# Fitting an antibody to an acidic patch on a ketosteroid isomerase-like protein

How does an antibody grip a surface rich in carboxylates? Burying a charged group costs it its water, so the binder must offer a hydrogen bond or an opposite charge in return. Our site, on a ketosteroid isomerase-like protein from Longispora, spans helices and neighboring strands, and mixes aspartates and glutamates with small nonpolar side chains and a few arginines.

Target sequence: MSDILETIDTLYAALDARDGDAMAACYHPEARFRDPLFDLRGAEIGAMWRMLTSRSEDLRAEVSDIRVTGDTKALAHWTARYTFGQRPVVNEVRAAYRFADDARIIDHVDAFDLTYWAGQALGGIPALVTRMPGGAGLLRRKVRRQLDAHMAQSGE

Starting antibody Fv: VH: QVQLVQSGSELKKPGASVKVSCKASGYNFTRYFMNWVRQAPGQGLEWMGWIIPGIEYPTYAQGFTGRFVFSLDTSVSTAYLQISSLKAEDTAVYYCARQPLVRYKNLDYIEGMDVWGQGTTVTVSS VL: DIQMTQSPSTLSASVGDRVTITCRASQSIRDELAWYQQKPGKAPKLLIYKASTLLSGVPSRFSGSGSGTEFTLTISSLQPDDFATYYCQQSFSRPWTFGQGTKLEIK

Predicted starting complex, target first:
Amino acid sequence: MSDILETIDTLYAALDARDGDAMAACYHPEARFRDPLFDLRGAEIGAMWRMLTSRSEDLRAEVSDIRVTGDTKALAHWTARYTFGQRPVVNEVRAAYRFADDARIIDHVDAFDLTYWAGQALGGIPALVTRMPGGAGLLRRKVRRQLDAHMAQSGE
Amino acid sequence: QVQLVQSGSELKKPGASVKVSCKASGYNFTRYFMNWVRQAPGQGLEWMGWIIPGIEYPTYAQGFTGRFVFSLDTSVSTAYLQISSLKAEDTAVYYCARQPLVRYKNLDYIEGMDVWGQGTTVTVSS
Amino acid sequence: DIQMTQSPSTLSASVGDRVTITCRASQSIRDELAWYQQKPGKAPKLLIYKASTLLSGVPSRFSGSGSGTEFTLTISSLQPDDFATYYCQQSFSRPWTFGQGTKLEIK
Repeated sequence: MSDILETIDTLYAALDARDGDAMAACYHPEARFRDPLFDLRGAEIGAMWRMLTSRSEDLRAEVSDIRVTGDTKALAHWTARYTFGQRPVVNEVRAAYRFADDARIIDHVDAFDLTYWAGQALGGIPALVTRMPGGAGLLRRKVRRQLDAHMAQSGE
Repeated sequence: QVQLVQSGSELKKPGASVKVSCKASGYNFTRYFMNWVRQAPGQGLEWMGWIIPGIEYPTYAQGFTGRFVFSLDTSVSTAYLQISSLKAEDTAVYYCARQPLVRYKNLDYIEGMDVWGQGTTVTVSS
Repeated sequence: DIQMTQSPSTLSASVGDRVTITCRASQSIRDELAWYQQKPGKAPKLLIYKASTLLSGVPSRFSGSGSGTEFTLTISSLQPDDFATYYCQQSFSRPWTFGQGTKLEIK
């Protein structure tokens, strides 16, 4: 068992506990993170997880299908279940990671179906908008503004 | 076979420091949170926080963010609670307790502290 | 923080009695509640997690029920070994919080 597997386990244990600070500690200071909603670097990654975990009262996460694919690379599947506003969400995520020498995450890509997520979280009309040209971009810009506001308020 | 063994009772004066140890055996130390729980004389249980062993990351409940420090030595599977600037109100029994770290899909997850240390009594008197 | 309130604070009962202890949460915790037993001078022992799941090795006379904000621990036929203090604990939102305890005494 390598330190890489401990890092992956720790990341999802922290997410399941809604511990954004512990999640941030899993990343290298120069890490990159991308998913359908965010494209982040460095301290922004921790800020995003702190924002998301602080806003959820009921999020639970579980992990599966962890595979080491190289000395510094791995894949996993994970599921988050939570309420967004008044709406239940189940998000199925495929993750790819690259690790620094100290086993902290230095590159992290999450993939999930944005339209399906938007349908669950926001409703049918926003889901339809994510299929239109520029629609996903509008949502990404909105979530970026929320993150920027969070970082300004928290002094991150 | 799975057990947590804590260091012995301590009698201290106000202003001193104490370090309580909690040695784990019979399981994979890095697969469980280590919780600390306080019980003042005649009182109920109070969660102090936990530490995540893989990244040595402590999380403290609000009332424990100052004089209380959690740490680990994974090479000997031991968790530590250090209390500095001891006050009379720190008189209590301090427990360590493990809790499973990771929720894996399709596996039963014990949502609780399933194994406890025997407790360490810290008495602070003038 | 989520406050956990147990009732009663003290319960007197005889061997063979059916007893029920109630735990109320200040907001919904879904089923994320555990029950512990503590005897004087001893560490707590986990009995039940996820509101109703009995930990392996715990006698079947113990059962738990409830969800949301109201939970119960039931002992179907009280045994001499069951006289202890019982605590509920939520693991829904940090900080984890315990109820104030219910002392089960011999009548």

Binder residues are marked HC (heavy chain) or LC (light chain), and unmarked residues belong to the target. Numbering is sequential along each chain. Each mutant is built from, and compared with, the best design so far, called the template. All structures and outcomes are computer predictions, with binding judged by a model's interface score rather than by experiment.

## 1. LC R30->Y, LC E32->W and LC R94->D

In CDR-L1, LC R30 forms a salt bridge with D58, and LC E32 forms one with R60. In CDR-L3, LC R94 pairs with D19 and hydrogen bonds to the backbone of A17 and R18.

The calculation strongly disfavors this mutant, and no reliable complex emerges. Three ion pairs are removed and an acid is placed near D19, any of which could be responsible.

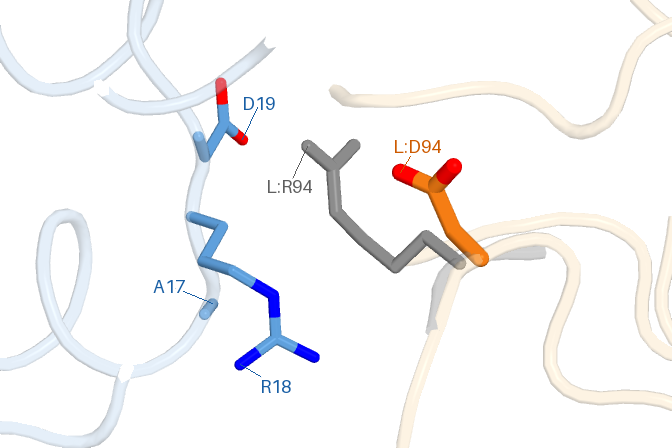
LC R94->D is overlaid on the template's pose near A17, R18 and D19, with the old side chain gray, the new one orange and target residues blue. Here and below, any dashes link polar atoms that lie close in one sampled model; only those that persist from model to model count as bonds in the text.

## 2. LC R94->Q

Here only the arginine facing A17, R18 and D19 changes.

Predicted binding is greatly reduced, again without a dependable pose. Glutamine can donate hydrogen bonds but is shorter and neutral, so the starting interface probably relies on arginine's reach, its charge or both.

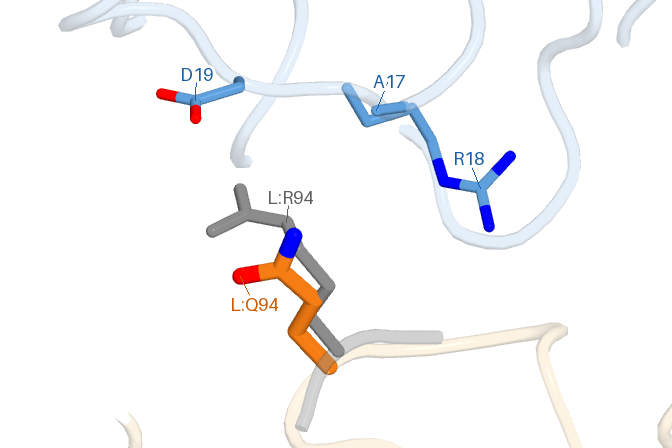
LC R94->Q is overlaid on the template's pose beside A17, R18 and D19.

## 3. HC R103->Y

HC R103, in CDR-H3, forms a salt bridge with D16, rests against E62 and shares a backbone hydrogen bond with V63. It also lies near the like charge of R60.

Tyrosine is far inferior by the score, and the binder cannot be placed with confidence. A cation between two acids is apparently worth more than relief from a neighboring arginine.

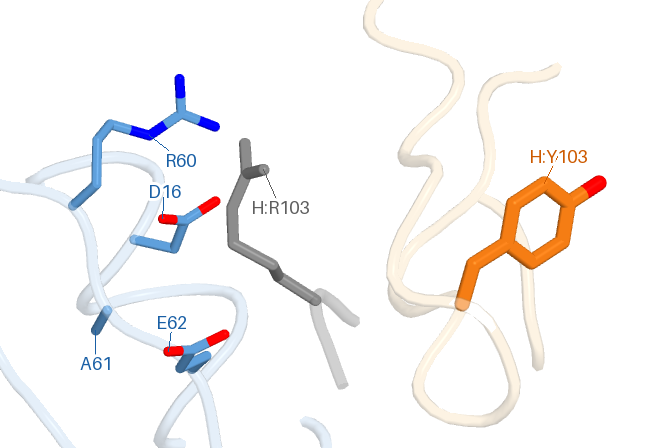
HC R103->Y is overlaid on the template's pose among D16, R60, A61 and E62.

## 4. HC R31->L and HC L101->M

Both positions face one helix. HC R31 of CDR-H1 pairs with D9, while HC L101 of CDR-H3 lies against A13.

Together the edits are predicted to be very harmful, leaving no trustworthy pose. Losing the partner of D9 is a plausible cause, but the more flexible methionine may share the blame.

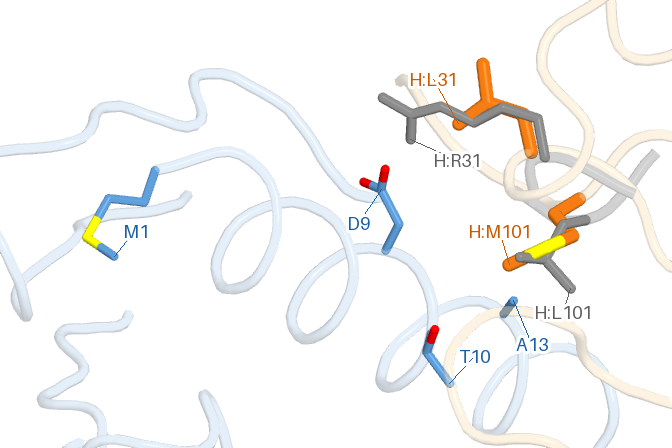
HC R31->L and HC L101->M are shown with M1, D9, T10 and A13.

## 5. HC L107->R

HC L107 lies in CDR-H3 and has no consistent contact with the target.

Predicted binding is greatly improved, and this mutant becomes the template. The arginine makes no lasting contact either. Elsewhere, HC F33 now meets A13, HC I52 meets T10 and LC S91 gains a backbone hydrogen bond to R60, while LC E32 loses its packing against R60. The edit may alter the loop's shape or add long-range attraction to an acidic target, but the contacts do not settle why it helps.

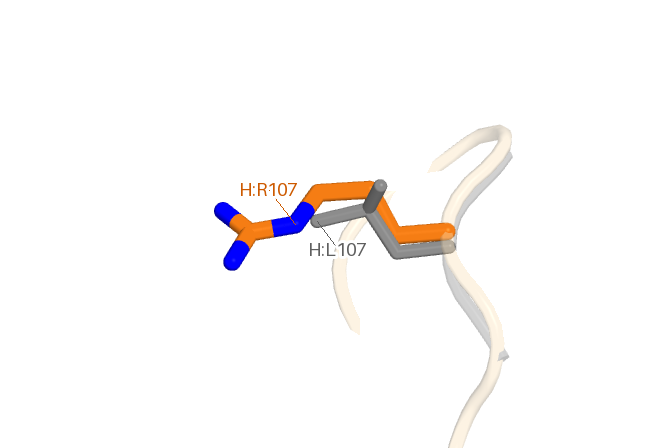
HC L107->R is shown, with no target residue near enough to draw.

## 6. HC Y109->D

HC Y109 is another CDR-H3 residue without a regular partner on the target.

This mutant is disfavored by the calculation. The aspartate also stays clear of the target. HC R103 gains bonds to A61 and E62 and HC I55 gains contact with A22, but the contacts of HC Y57 with A25 and LC S91 with R60 disappear. Added negative charge or poorer support for the loop might explain the decline.

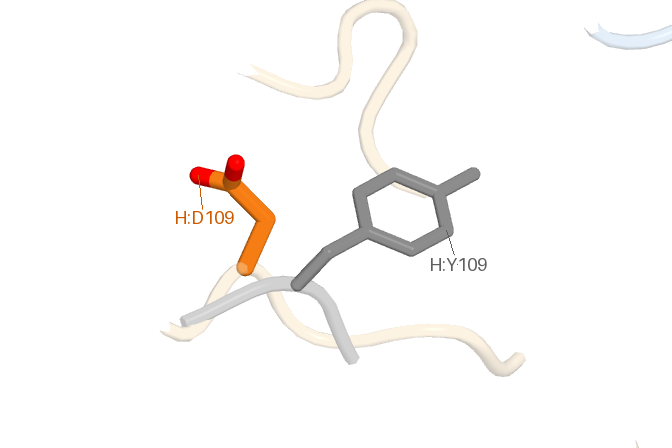
HC Y109->D is shown, with no target residue within drawing range.

## 7. HC E56->D, HC R103->E and HC Y104->F

HC E56, in CDR-H2, has no persistent target contact. HC R103 pairs with D16, and HC Y104 hydrogen bonds to D9 while leaning on V63.

By the score this combination is far inferior, and it yields no credible complex. A glutamate between D16 and E62 is the natural suspect, consistent with mutant 3, although the other edits cannot be cleared.

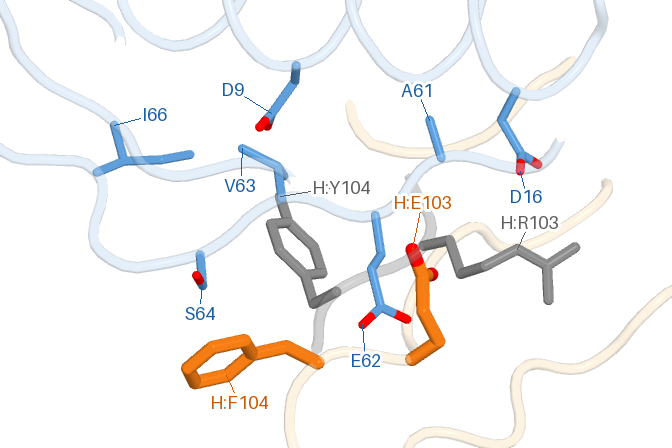
HC R103->E and HC Y104->F are overlaid on the template's pose near D9, D16, E62 and V63.

## 8. HC Y104->W

HC Y104 links two parts of the site, reaching D9 on the helix and V63 on the strand.

Tryptophan is predicted to be very harmful in this template, and the pose becomes uncertain. The indole lacks tyrosine's hydroxyl and needs more room, which these surroundings may not provide.

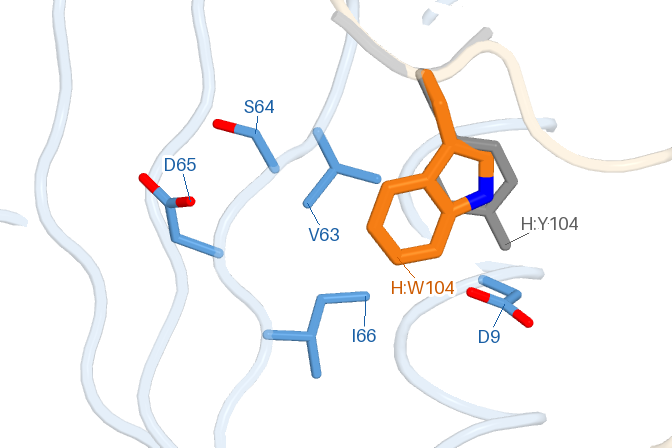
HC Y104->W is shown with D9 and the strand from V63 to I66.

## 9. HC T30->E, HC Y57->G and HC Y104->K

HC T30, in CDR-H1, hydrogen bonds to E6. HC Y57, in CDR-H2, covers D21, A22 and A25, and HC Y104 touches D9 and V63.

Predicted binding is sharply reduced, with no reliable docking. An acid is placed beside E6 and two aromatic rings are removed, so there are several possible causes.

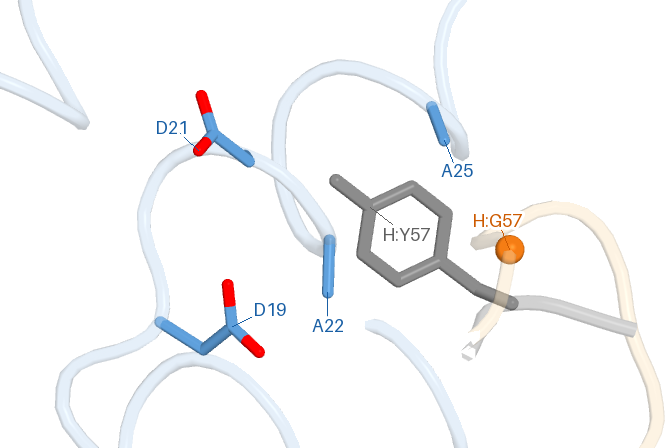
HC Y57->G is overlaid on the template's pose beside D19, D21, A22 and A25.

## 10. HC T30->K, HC Y57->K and HC Y104->W

The same three positions change: HC T30 at E6, HC Y57 over D21, A22 and A25, and HC Y104 between D9 and V63.

The calculation favors this mutant, which becomes the template. HC K30 forms a salt bridge with E6, while HC K57 only grazes D21 and A25. HC W104 gives up the bond to D9 and spreads over V63, S64 and I66, and HC V102 gains contact with V63.

Tryptophan alone is strongly disfavored in mutant 8, so its effect depends on context. The lysines may steady the complex on this acidic surface enough for the larger ring to settle, but neither is tested separately.

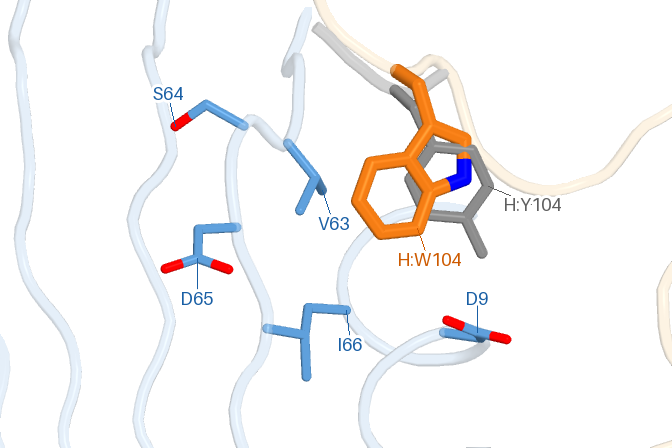
HC Y104->W is shown beside D9, V63, S64, D65 and I66.

## 11. HC G54->L and LC F92->W

HC G54, in CDR-H2, only brushes T10. LC F92, in CDR-L3, rests on E57 and D58 and makes a backbone hydrogen bond to R18.

This pair is superior by the score and is carried forward. HC L54 lies against E6 and T7, where glycine has no side chain to offer. LC W92 packs against R60 and makes a backbone hydrogen bond to it; an indole is generally a good neighbor for arginine. Either edit could supply the gain.

The interface also rearranges. HC N28 now hydrogen bonds to E6 as HC K30 loses its salt bridge there, and HC R103 bonds to the backbone of A61. Hydrogen bonds from HC T59 to D19 and LC R30 to D58 are lost.

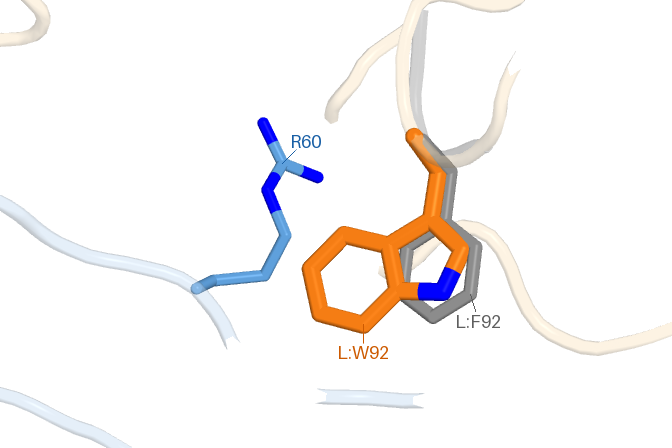
LC F92->W is shown beside R60, with the previous binder overlaid on the new pose.

## 12. HC I55->V, HC K105->D and LC S93->D

HC I55 touches T10, A22 and A25, and LC S93 skims R18. HC K105 lies across E62 and S64, shares a backbone hydrogen bond with V63, hydrogen bonds to T79 and pairs with E92, despite the nearby R81.

Predicted binding is much reduced. LC D93 gains a salt bridge with R18, but HC V55 no longer reaches A22 and HC D105 has no stable contact at all. HC R103 also loses its hold on R60, A61 and E62. Charge reversal near E62 and E92 probably loosens CDR-H3 from the strand, though that edit is not isolated.

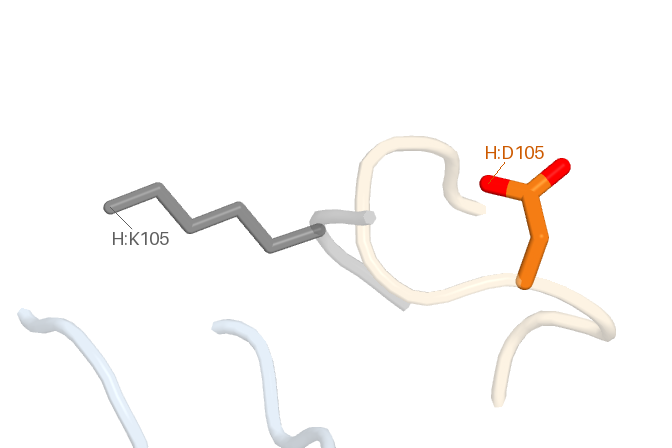
HC K105->D is shown with the previous binder overlaid on the new pose and no target residue close enough to draw.

## 13. HC N28->Y, HC L101->A and LC R94->F

HC N28 hydrogen bonds to E6, and HC L101 covers D9 and A13. In this template LC R94 no longer pairs with D19, but it touches A17 and hydrogen bonds to that residue's backbone.

The set is strongly disfavored by the calculation. HC Y28 finds no regular partner, HC A101 scarcely reaches the helix, and LC F94 keeps the packing on A17 without the hydrogen bond. The three losses probably add up.

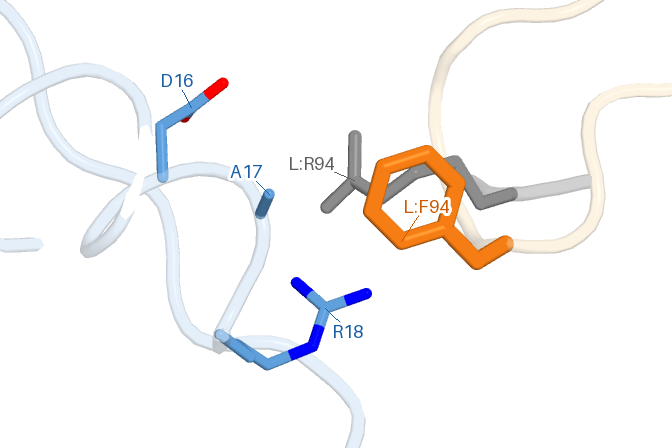
LC R94->F is shown next to D16, A17 and R18.

## 14. HC L54->F

HC L54 sits against E6 and T7.

Phenylalanine is predicted to be very harmful, even though it keeps both contacts and adds D3. LC W92 and LC R94 gain contacts around R18 and D19, but HC I55 leaves A25, HC L101 leaves D9 and HC V102 leaves V63. The rigid ring may tilt the binder away from better packing elsewhere.

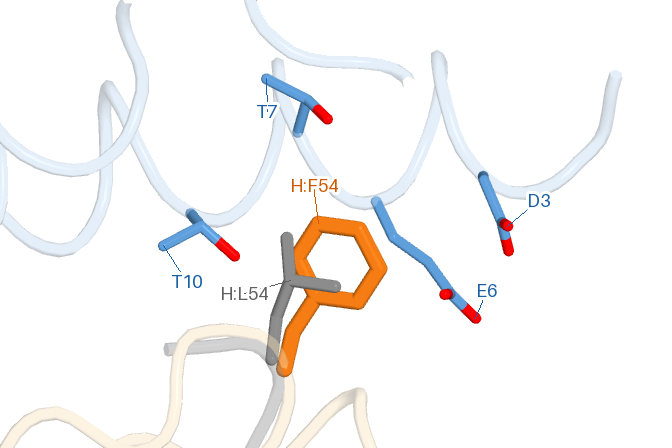
HC L54->F is shown with D3, E6, T7 and T10.

## 15. HC V102->I

HC V102, in CDR-H3, fits against both D9 and V63.

The mutant is inferior by the score. Isoleucine touches the same two residues, so the contacts offer no explanation; perhaps its extra carbon crowds the space between helix and strand.

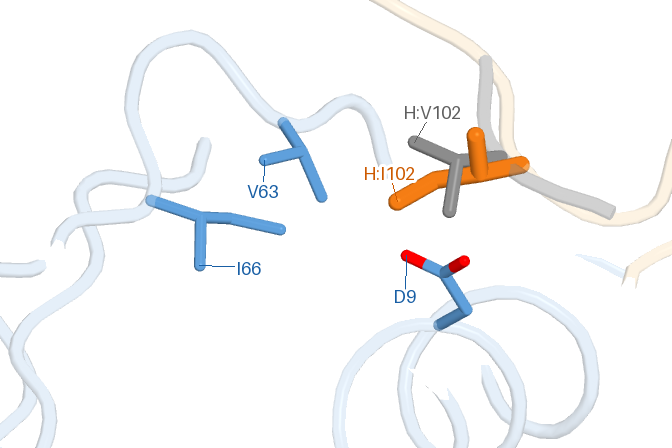
HC V102->I is shown among D9, V63 and I66.

## 16. HC N106->H

HC N106, also in CDR-H3, makes only glancing contact with S64.

Predicted binding is essentially unchanged, and the template is retained. Histidine touches S64 just as lightly, suggesting that this side chain contributes little.

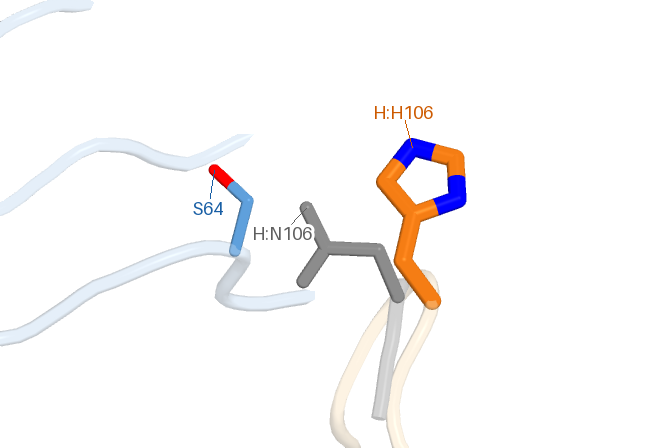
HC N106->H is shown beside S64.

## What the target asks of a binder

The best design is mutant 11, which carries HC T30->K, HC G54->L, HC Y57->K, HC Y104->W, HC L107->R and LC F92->W. Its predicted binding is greatly improved over the start, and its interface is modelled with confidence.

Final sequence: VH: QVQLVQSGSELKKPGASVKVSCKASGYNFKRYFMNWVRQAPGQGLEWMGWIIPLIEKPTYAQGFTGRFVFSLDTSVSTAYLQISSLKAEDTAVYYCARQPLVRWKNRDYIEGMDVWGQGTTVTVSS VL: DIQMTQSPSTLSASVGDRVTITCRASQSIRDELAWYQQKPGKAPKLLIYKASTLLSGVPSRFSGSGSGTEFTLTISSLQPDDFATYYCQQSWSRPWTFGQGTKLEIK

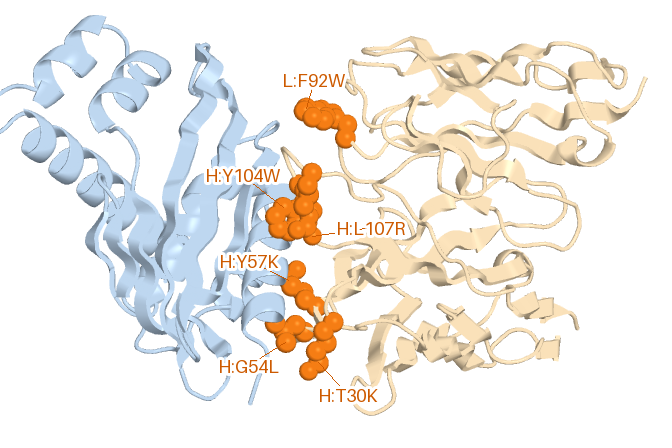
The final complex is shown with the target pale blue, the binder pale orange and the side chains that differ from the start as orange spheres.

The predictions favor a CDR-H3 that lies along the target's strand, with backbone hydrogen bonds to V63 and long cations on either side: HC R103 for D16 and E62, and HC K105 for E92. In the final model, HC R31 pairs with D9 and HC K57 with D19, while LC R94 donates a hydrogen bond to the backbone of A17. Arginine is also favored at HC 107, without direct contact. Charge is local, however, and R60 is met by the acid LC E32 and the ring of LC W92.

For packing, the predictions favor a close fit over sheer bulk: leucine rather than phenylalanine at HC 54, and valine rather than isoleucine at HC 102. HC L101 and HC I55 cover the helices, while HC W104 covers V63 to I66 but is favored only alongside the new lysines. HC 106 tolerates histidine.

The calculation argues against removing the interface arginines, introducing acids into CDR-H3, and assuming that an edit behaves the same way alone as in combination.